# Case Study: A Three-Helix Minibinder on a Type I Restriction-Modification Specificity Domain

The target was a bacterial type I restriction-modification DNA specificity domain-containing protein, a relative of the subunits that tell such systems which DNA sequence to recognize. The sequence used may be one domain of it.

Target sequence: MKISELFSPISEKGYDNLTVLTIVQGVGTQPRESVERRISYDKSNTNTYKRVLENDFILHLRSFEGGLEIANSEGIVSPAYTILRAKEQIIPLFYYAYFRSYWFISNKLRIAVEGIRDGKSINMETFWNIVVPYPPIEEQKHIAEYLLCLDTKLKKAEAILDRLKAIKNGFSQQLFI

The binder was a minibinder of 63 residues, and each mutant was built from the best design available at that point, called the reference.

Starting binder sequence: MSSPYFSSEFLEAFIKILEKLSNDTATEEKFEEFAKKFPHGDTMFLFEVLLNYYLKLEKLKKQ

Computed backbone of the complex, before any changes:
């Protein structure tokens, strides 16, 4: 199916009371303050920002080498992003894995790229016409469940390693007092 | 039930690699066998996802 048959473009502005989100490659959206250490005096006009809902997909027309990102919660994002919202039943994690894959980026998304060098951007008419898989919902769900199990295993291993590194650093500081 | 996107043979091979990843018995040889058996197509993004998880887990084991 074409992307335009599964997803609608969303441009919902005037929600400046919602949390401002930032996009983190490989993670999706996060509250801007949870990522940025310094308080931003954001006097910018956030009423032009676009609302996203949980499981919306997000494309930056000029920063697309990582594919599409996912919105993890309701909030607002820069108007520079294109927001995709499912209009057919889909399993979000299945499509997130697809849209983040090098396969999609290299073989599908790249076809929609226009321009040269640092002037490259996505042609949205070409993008909407990209054909993507639409397997039965039960297949999407089963694949997504397996991918979630693997991701959980990896995240637990990373967290254990980070904790061990912190303990090691604390011992080193004690020894040099 | 067959899918126009994923053959039963492909899904069976995918699940077998998933089981080996879960049991920590996956090897590069098994991924090479998978890649040779299933020629290129839109469904090959799942192979890439599995391979990336394998490589990340192997890197963590070496630390």
């Amino acid at each position: 199916m074409k992307i335009s048959e599964l997803f609608s473009p969303i441009s919902e502005k005037g929600y400046d009371n919602l949390t401002v989100l930032t996009i983190v490659q490989g993670v999706g959206t996060q509250p801007r303050e949870s990522v940025e250490r310094r308080i931003s005096y954001d006097k910018s006009n956030t009423n032009t920002y676009k609302r996203v809902l949980e499981n919306d997909f997000i494309l930056h027309l000029r920063s697309f080498e990582g594919g599409l990102e996912i919105a993890n919660s309701e909030g607002i994002v820069s108007p520079a992003y294109t927001i995709l919202r499912a209009k057919e039943q889909i399993i979000p994690l299945f499509y997130y894995a697809y849209f983040r894959s090098y396969w999609f980026i290299s073989n599908k998304l790249r076809i929609a790229v226009e321009g040269i060098r640092d002037g490259k951007s996505i042609n949205m008419e070409t993008f909407w016409n990209i054909v993507v898989p639409y397997p039965p919902i039960e297949e999407q769900k089963h694949i997504a469940e397996y991918l979630l199990c693997l991701d959980t295993k990896l995240k637990k291993a990373e967290a254990i390693l980070d904790r061990l590194k912190a303990i090691k650093n604390g011992f080193s500081q004690q020894l040099f007092i | 039930m067959s899918s126009p996107y994923f053959s039963s043979e492909f899904l069976e091979a995918f699940i077998k690699i998933l089981e080996k990843l879960s049991n920590d018995t996956a090897t590069e040889e098994k991924f090479e066998e998978f890649a040779k058996k299933f020629p290129h197509g839109d469904t090959m993004f799942l192979f890439e996802v599995l391979l990336n998880y394998y490589l990340k887990l192997e890197k963590l084991k070496k630390q």

Every structure and every outcome described here was computed, not measured at the bench.

The site on the target had three neighboring parts. One was an aromatic patch formed by the target's F94, A97, Y98, S101, Y102 and W103, with the positive charge of K108 close by. The second was a proline-rich loop, P133 to P136. The third was a run of helical residues, from E139 through I143, Y146, L150 and L154 to L161, largely greasy but edged with charged residues such as D151, K153 and E158.

In the starting model the binder met this surface with its N-terminal loop, helix 1 and helix 3. Its Y5 and F6 lay against the proline loop, with F6 also reaching F94 and I143. From helix 1, F14, I15, L18 and L21 covered Y146 and L150. From helix 3, F45 sat in the aromatic patch, D42 paired with K108, and Y53, L57 and L60 followed the target's helical residues toward L161. Helix 2 made no steady contact with the target.

## 1. I to R at position 15

Position 15 lies in the binder's helix 1. In the starting design, I15 rested against the target's Y146, a greasy side chain against an aromatic ring. The edit replaced it with a longer, positively charged one.

The mutant was expected to enhance affinity, and it became the new reference, carrying R15 forward. The new side chain made only slight contact with Y146, so its own contacts did not explain the gain. Nearby, the binder's S3 lost its hydrogen bond to the target's E139, while the backbones of Y5 and F6 each gained one to that residue. This resettling of the loop may have contributed.

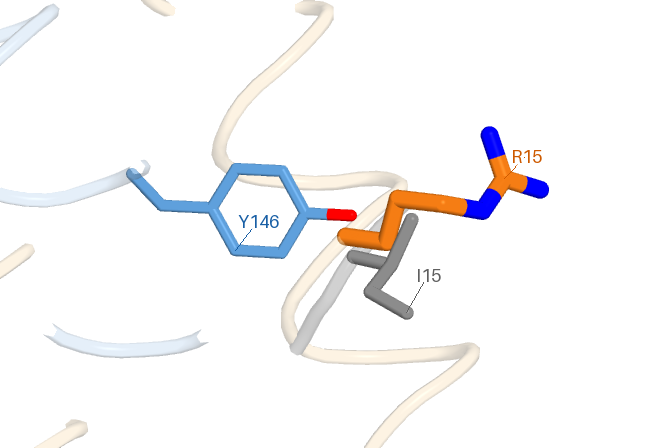
Close-up of I15R beside the target's Y146, with the old side chain in gray, the new one in orange and the target residue in blue. Each close-up shows one of several predicted models, with close polar atoms joined by dashes; the discussion ignores those that don't recur across predictions.

## 2. L to I at 18, F to Y at 45, Y to W at 53

Three edits were made together. In helix 1, L18 covered the target's Y146 and L150. In helix 3, F45 filled the aromatic patch, touching F94, A97, Y98, S101 and W103. Further along that helix, Y53 lay against L150, D151 and L154 and also hydrogen-bonded to D151.

The predicted effect was strongly negative, and the reference stayed as it was. The model gave no reliable placement for the mutant, so there were no new contacts to read. All three edits touched working positions, and the result cannot be pinned on any one of them. One possible factor is that tryptophan is bulkier than the tyrosine it replaced.

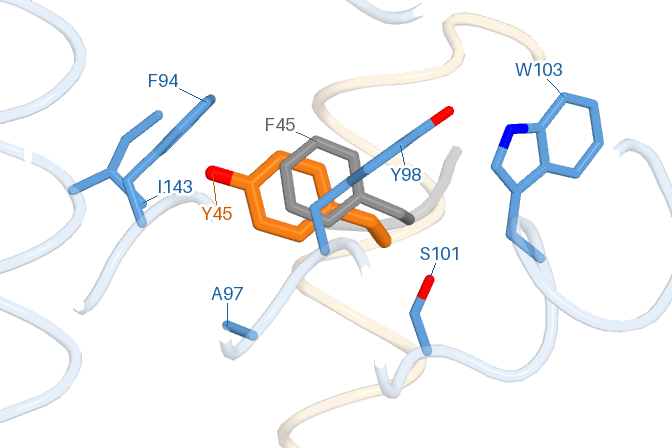
Close-up of F45Y with the target's F94, A97, Y98, S101, W103 and I143.

## 3. L to E at position 50

L50 sits in the middle of helix 3. It only grazed the target's L150, so judged by target contacts alone it was a minor residue. The edit put a negative charge in place of a greasy side chain.

By the model, this mutant was much less likely to bind, and L50 was kept. No dependable bound arrangement was produced. Since so little target contact was at stake, the loss may have come from within the binder: a leucine that faces its partner this weakly could be helping to hold the helices together, where a charge would be poorly tolerated.

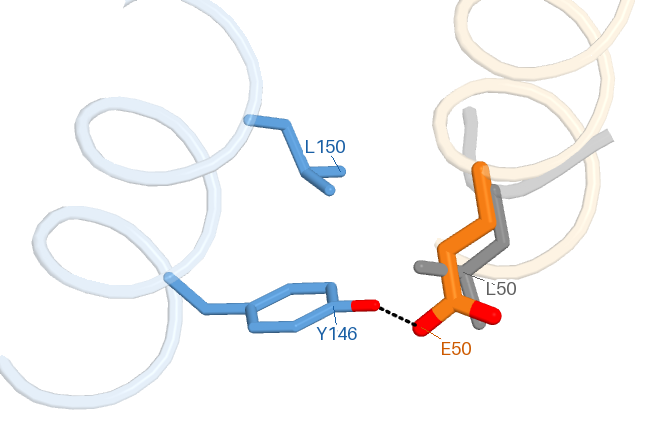
Close-up of L50E with the target's Y146 and L150.

## 4. S to L at position 22

S22 lies toward the end of helix 1. In the reference its small polar side chain had only a faint contact with the target's K153. The edit offered a larger, greasy side chain.

The mutant was predicted to boost binding and became the reference, now with R15 and L22. L22 reached C149, L150 and K153, and the backbone at this position hydrogen-bonded to K153. Elsewhere, the binder's Q63 lost a hydrogen bond to the target's K165. The likely reason for the gain is added greasy contact, particularly with L150.

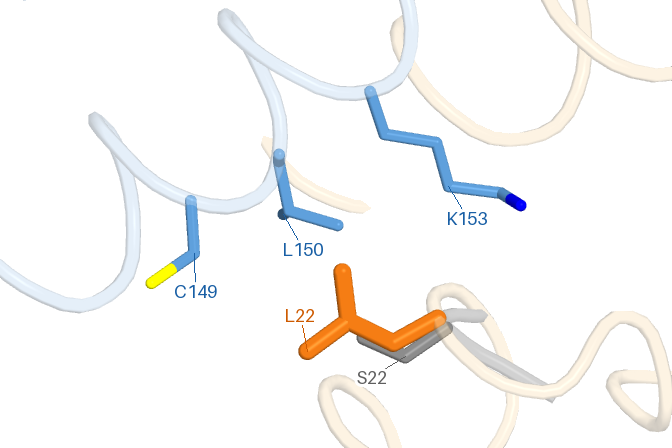
Close-up of S22L with the target's C149, L150 and K153.

## 5. P to A at 4, L to A at 18, L to I at 21

Again three edits came together. P4, in the N-terminal loop, made slight contact with the target's P136 and E139. L18 covered Y146 and L150 from helix 1, and L21, about one turn further on, lay against L150.

This mutant was more likely to bind, by the model, and all three edits were carried forward. A4 had no lasting contact with the target, A18 kept Y146 but gave up L150, and I21 still covered L150. Around them, L11 came to rest on E139, F14 reached I143, and E19 hydrogen-bonded to Y146. Y5 paid for this, losing its contacts with P133 and P135 and its backbone hydrogen bond to E139. A smaller residue at 18 may have let helix 1 settle closer, but the gain belongs to the set, and no single edit can claim it.

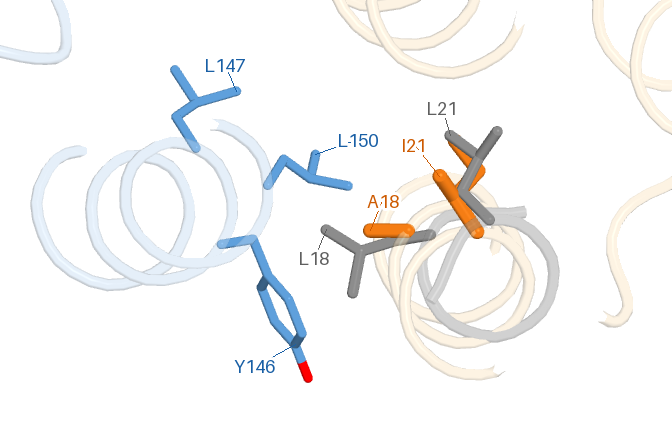
Close-up of L18A and L21I with the target's Y146, L147 and L150.

## 6. L to K at position 50

This edit returned to the middle of helix 3, where L50 still only grazed the target's L150. This time the replacement was long and positively charged.

It was expected to hurt binding badly, and the reference was unchanged. As with glutamate at this position, no trustworthy pose emerged. Two opposite charges gave the same result, which suggests that the trouble was charge itself at a greasy position, not its sign.

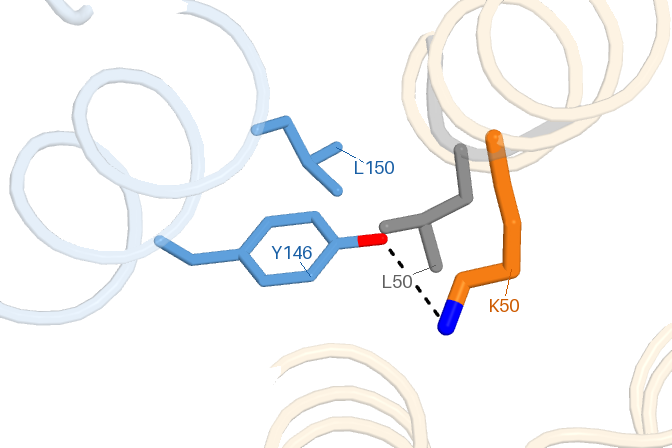
Close-up of L50K with the target's Y146 and L150.

## 7. L to S at position 22

Here the leucine gained earlier in helix 1 was changed back to serine, in a binder that now also carried A4, A18 and I21. L22 was touching the target's C149, L150 and K153, with a backbone hydrogen bond to K153.

The predicted affinity was about level with the reference, so L22 stayed. S22 kept only the backbone hydrogen bond. Y5 regained P133, P135 and its backbone hydrogen bond to E139, while E19 lost its contact with the ring of Y146, and D42 lost its hydrogen bond to Y98 and its salt bridge with K108. These gains and losses may have roughly offset one another. The value of leucine here therefore seemed to depend on the rest of the design.

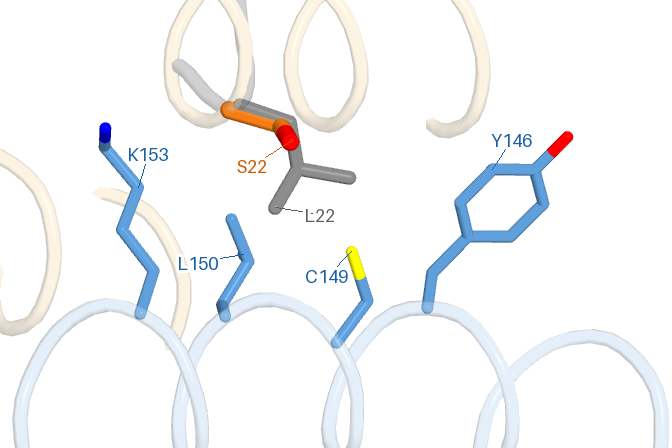
Close-up of L22S with the target's Y146, C149, L150 and K153.

## 8. F to K at position 45

F45 occupied the aromatic patch from helix 3, touching the target's F94, A97, Y98, S101 and W103. The edit replaced its flat ring with a flexible chain ending in a positive charge.

Binding was predicted to diminish sharply, and F45 was retained. No pose was firm enough to show where K45 went. The probable reason is the loss of an aromatic, greasy side chain from a pocket lined with rings, in exchange for a charge.

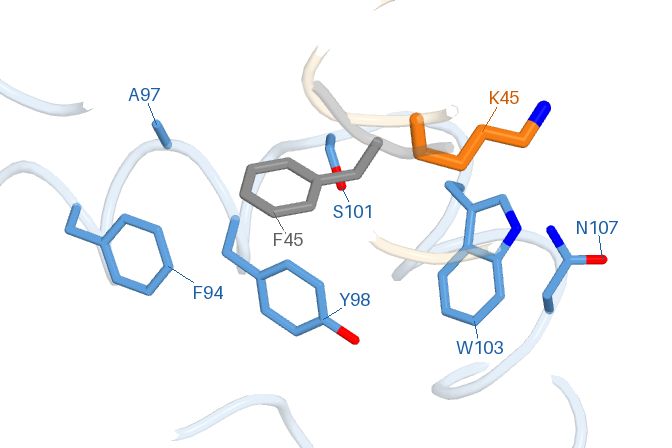
Close-up of F45K with the target's F94, A97, Y98, S101, W103 and N107.

## 9. D to E at position 42

D42 stands at the start of helix 3. It hydrogen-bonded to the target's Y98 and W103, formed a salt bridge with K108 and touched P133. The edit kept the negative charge and lengthened the side chain by one carbon.

The predicted effect was positive, and E42 joined the reference. It kept the salt bridge with K108, the hydrogen bond to Y98 and the contact with P133, while its hydrogen bond to W103 gave way to simple packing. Y5 recovered P133, P135 and its backbone hydrogen bond to E139, and F45 lost touch with A97. The longer acid may have met this part of the site more comfortably, though the contacts at position 42 were too similar to settle the point.

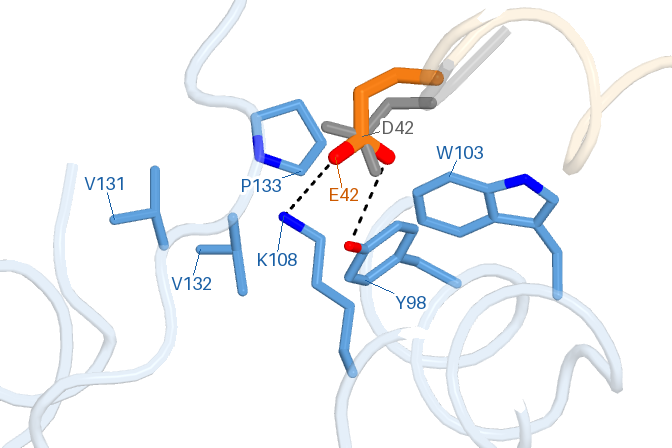
Close-up of D42E with the target's Y98, W103, K108, V131, V132 and P133.

## 10. L to I at position 57

L57, late in helix 3, lay against the target's K153 and L154. The edit kept the same atoms but moved the branch in the side chain.

The model saw essentially no change, and L57 remained. I57 met the same two residues, as might be expected of two greasy side chains of equal size.

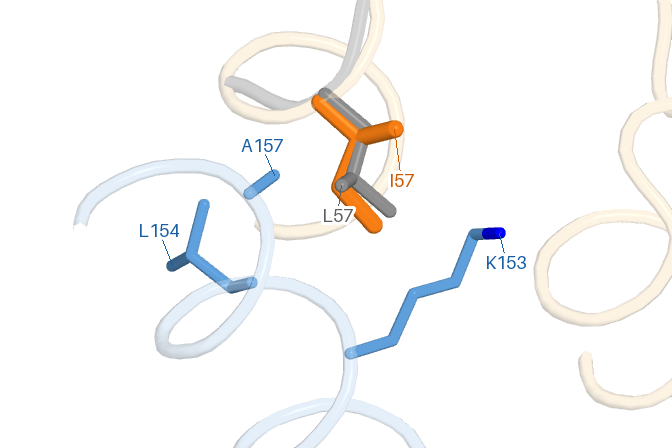
Close-up of L57I with the target's K153, L154 and A157.

## 11. S to N at 3, M to A at 44, K to R at 56

Three edits were combined. S3, in the N-terminal loop, had no steady contact with the target. M44, near the start of helix 3, lay against W103, and K56, further along, against L154.

Predicted affinity was about the same, and none of the edits was adopted. N3 made a slight contact with P136, and A44 still touched W103 despite its smaller size. R56 kept L154 and added a salt bridge with E158. That attraction brought no visible benefit, perhaps because a charge pair exposed to water often adds little. With three edits at once, small effects could also have cancelled.

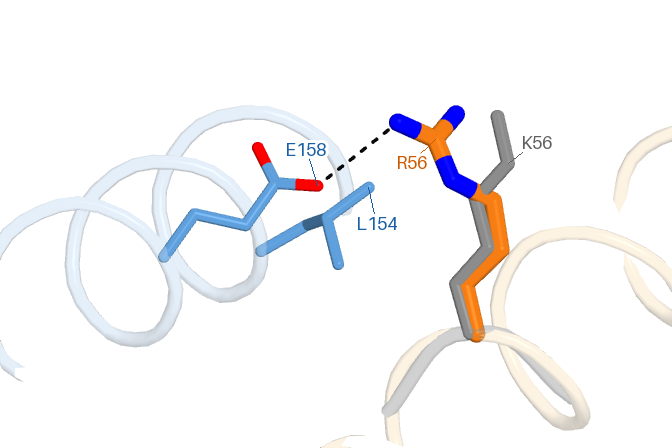
Close-up of K56R with the target's L154 and E158.

## 12. K to E at 30, V to T at 49, L to A at 60

K30, in helix 2, had no steady contact with the target. V49, in helix 3, lightly touched A97 and L147. L60, near the end of helix 3, covered A157 and E158.

The mutant was expected neither to help nor to hurt, and the reference held. E30 remained away from the target, T49 kept a light touch on L147, and A60 was left with a trace of contact with A157. E42 exchanged its packing against W103 for a hydrogen bond, and F45 regained A97. The shorter side chain at 60 gave up contact without a visible penalty, so this end of the helix may contribute little, although the other edits could have masked a cost.

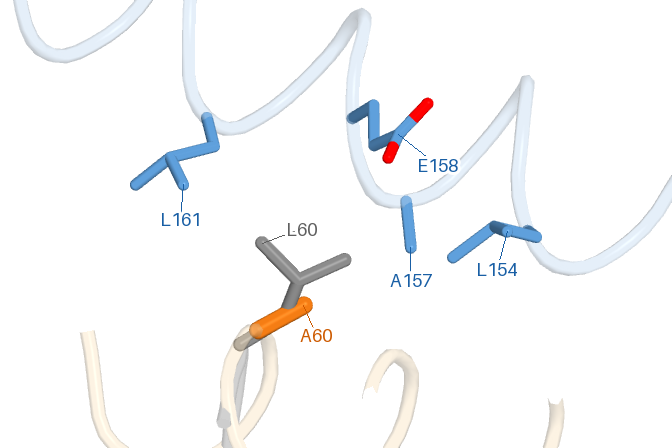
Close-up of L60A with the target's L154, A157, E158 and L161.

## 13. K to R at position 56

This edit tested arginine at position 56 alone. K56 in helix 3 lay against the target's L154.

The predicted outcome matched the reference, and K56 was kept. R56 again held L154 and formed a salt bridge with E158. Seen by itself, the added charge pair still brought no predicted gain, in keeping with an exposed contact of small worth.

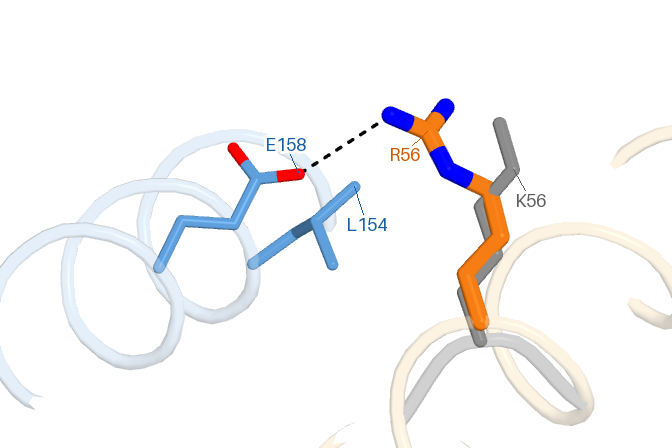
Close-up of K56R on its own, with the target's L154 and E158.

## 14. K to Q at position 61

K61, near the end of helix 3, had no steady contact with the target. The edit removed its positive charge while keeping a polar side chain.

Affinity was predicted to stay about where it was, and K61 remained. Q61 made no steady contact with the target either, which fits the flat result.

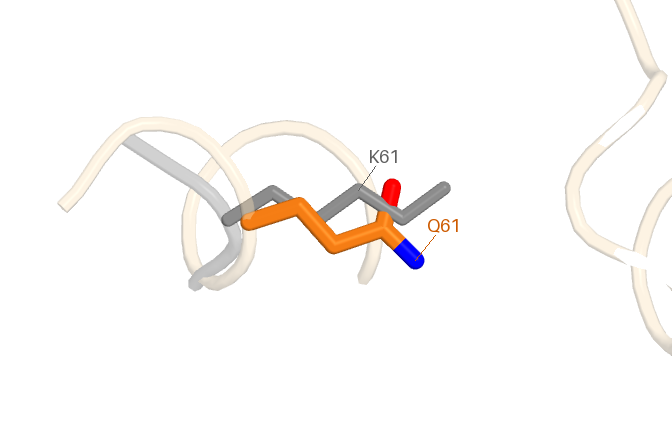
Close-up of K61Q, with no target residue close enough to be drawn.

## 15. H to Q at position 40

H40 sits in the loop before helix 3. It had rested on the target's W103 in the starting design, but in the reference it no longer had a steady contact.

The model placed this mutant level with the reference, and the histidine stayed. Q40 made no lasting contact, so one polar side chain had replaced another away from the interface.

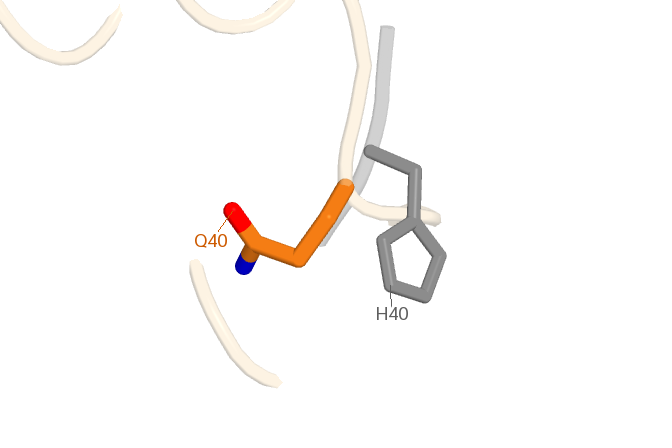
Close-up of H40Q, with no target residue close enough to be drawn.

## 16. F to R at position 45

The aromatic patch was tested again. F45 touched the target's F94, Y98, S101 and W103, and the edit put in a long side chain with a positive charge.

The mutant was predicted to bind far more weakly, and F45 was kept. This time a pose could be read. R45 still lay against Y98 and W103, but it had lost F94 and S101 and sat near K108, a like charge. F6 also lost F94, and E42 its contact with W103. Repulsion from K108, together with the loss of the greasy ring, probably accounts for much of the drop, and would suit the lysine result as well.

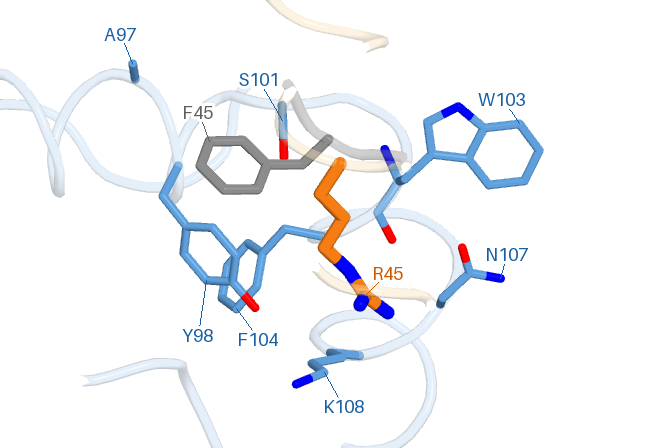
Close-up of F45R with the target's A97, Y98, S101, W103, F104, N107 and K108.

## 17. F to L at position 6

F6, in the N-terminal loop, joined two parts of the site. It touched the target's F94, P135 and I143, and its backbone hydrogen-bonded to E139. The edit kept the greasy character but removed the ring.

A large loss of affinity was predicted, and F6 stayed. L6 moved to H142, I143 and Y146, giving up F94, P135 and the backbone hydrogen bond. Y5 shifted toward E139 and I143 and lost P133, while L11 lost both E139 and I143. Leucine is smaller and has no aromatic face, so it probably could not fill the same space.

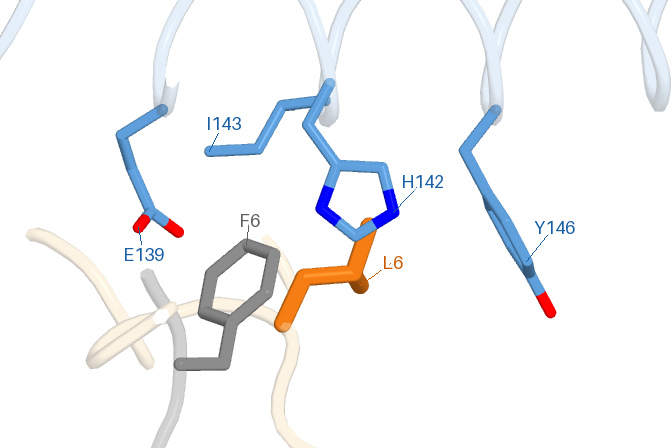
Close-up of F6L with the target's E139, H142, I143 and Y146, the old binder laid onto the new pose.

## The best design

The best design was the reference reached with E42. It carried A4, R15, A18, I21, L22 and E42, and was predicted to bind far better than the starting design.

Final binder sequence: MSSAYFSSEFLEAFRKIAEKILNDTATEEKFEEFAKKFPHGETMFLFEVLLNYYLKLEKLKKQ

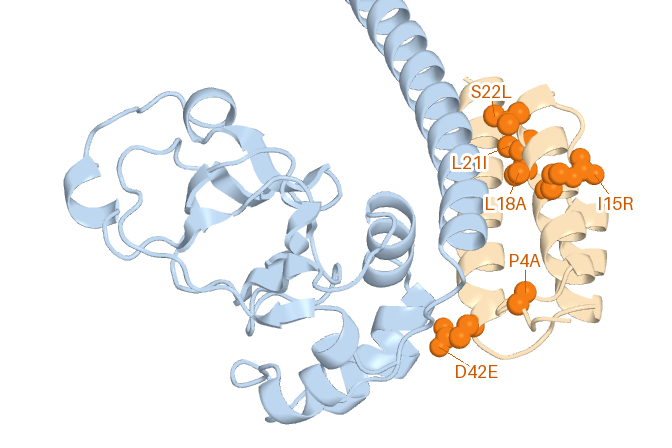
The whole final complex, with the target in pale blue, the binder in pale orange and the side chains that differ from the start as orange spheres.

## What this target wants from a binder

The predictions favored a binder that fills the aromatic patch with a ring. Phenylalanine at 45 suited F94, Y98 and W103, while lysine and arginine there were both strongly disfavored. Tyrosine was tried only alongside other edits, so its own effect is unknown. Phenylalanine at 6 was similarly important, since leucine lost the link between F94 and P135.

Beside that patch, position 42 called for a negative charge to meet K108, and glutamate was preferred to aspartate. Along helix 1, the predictions favored arginine at 15 over isoleucine, for reasons the contacts left unclear. Alanine at 18 and isoleucine at 21 did well as part of a set that also changed position 4. Leucine at 22 helped when introduced, but serine later did about as well, so a greasy side chain there looks useful, not essential.

On helix 3, position 50 needed to stay greasy, although it hardly met the target: either charge was strongly disfavored. Y53 made both greasy contacts and a hydrogen bond to D151, but its importance was never isolated. Further along, the site was more forgiving. Isoleucine served as well as leucine at 57, and arginine at 56 gained a salt bridge without a predicted benefit. Alanine at 60 was tolerated in company with other edits, as was alanine at 44, nearer the aromatic patch.

Overall, the predictions favor keeping aromatic rings at 6 and 45, an acid at 42 and a greasy residue at 50, and avoiding positive charge in the aromatic patch near K108. They also suggest that an added contact does not, by itself, mean a better predicted affinity.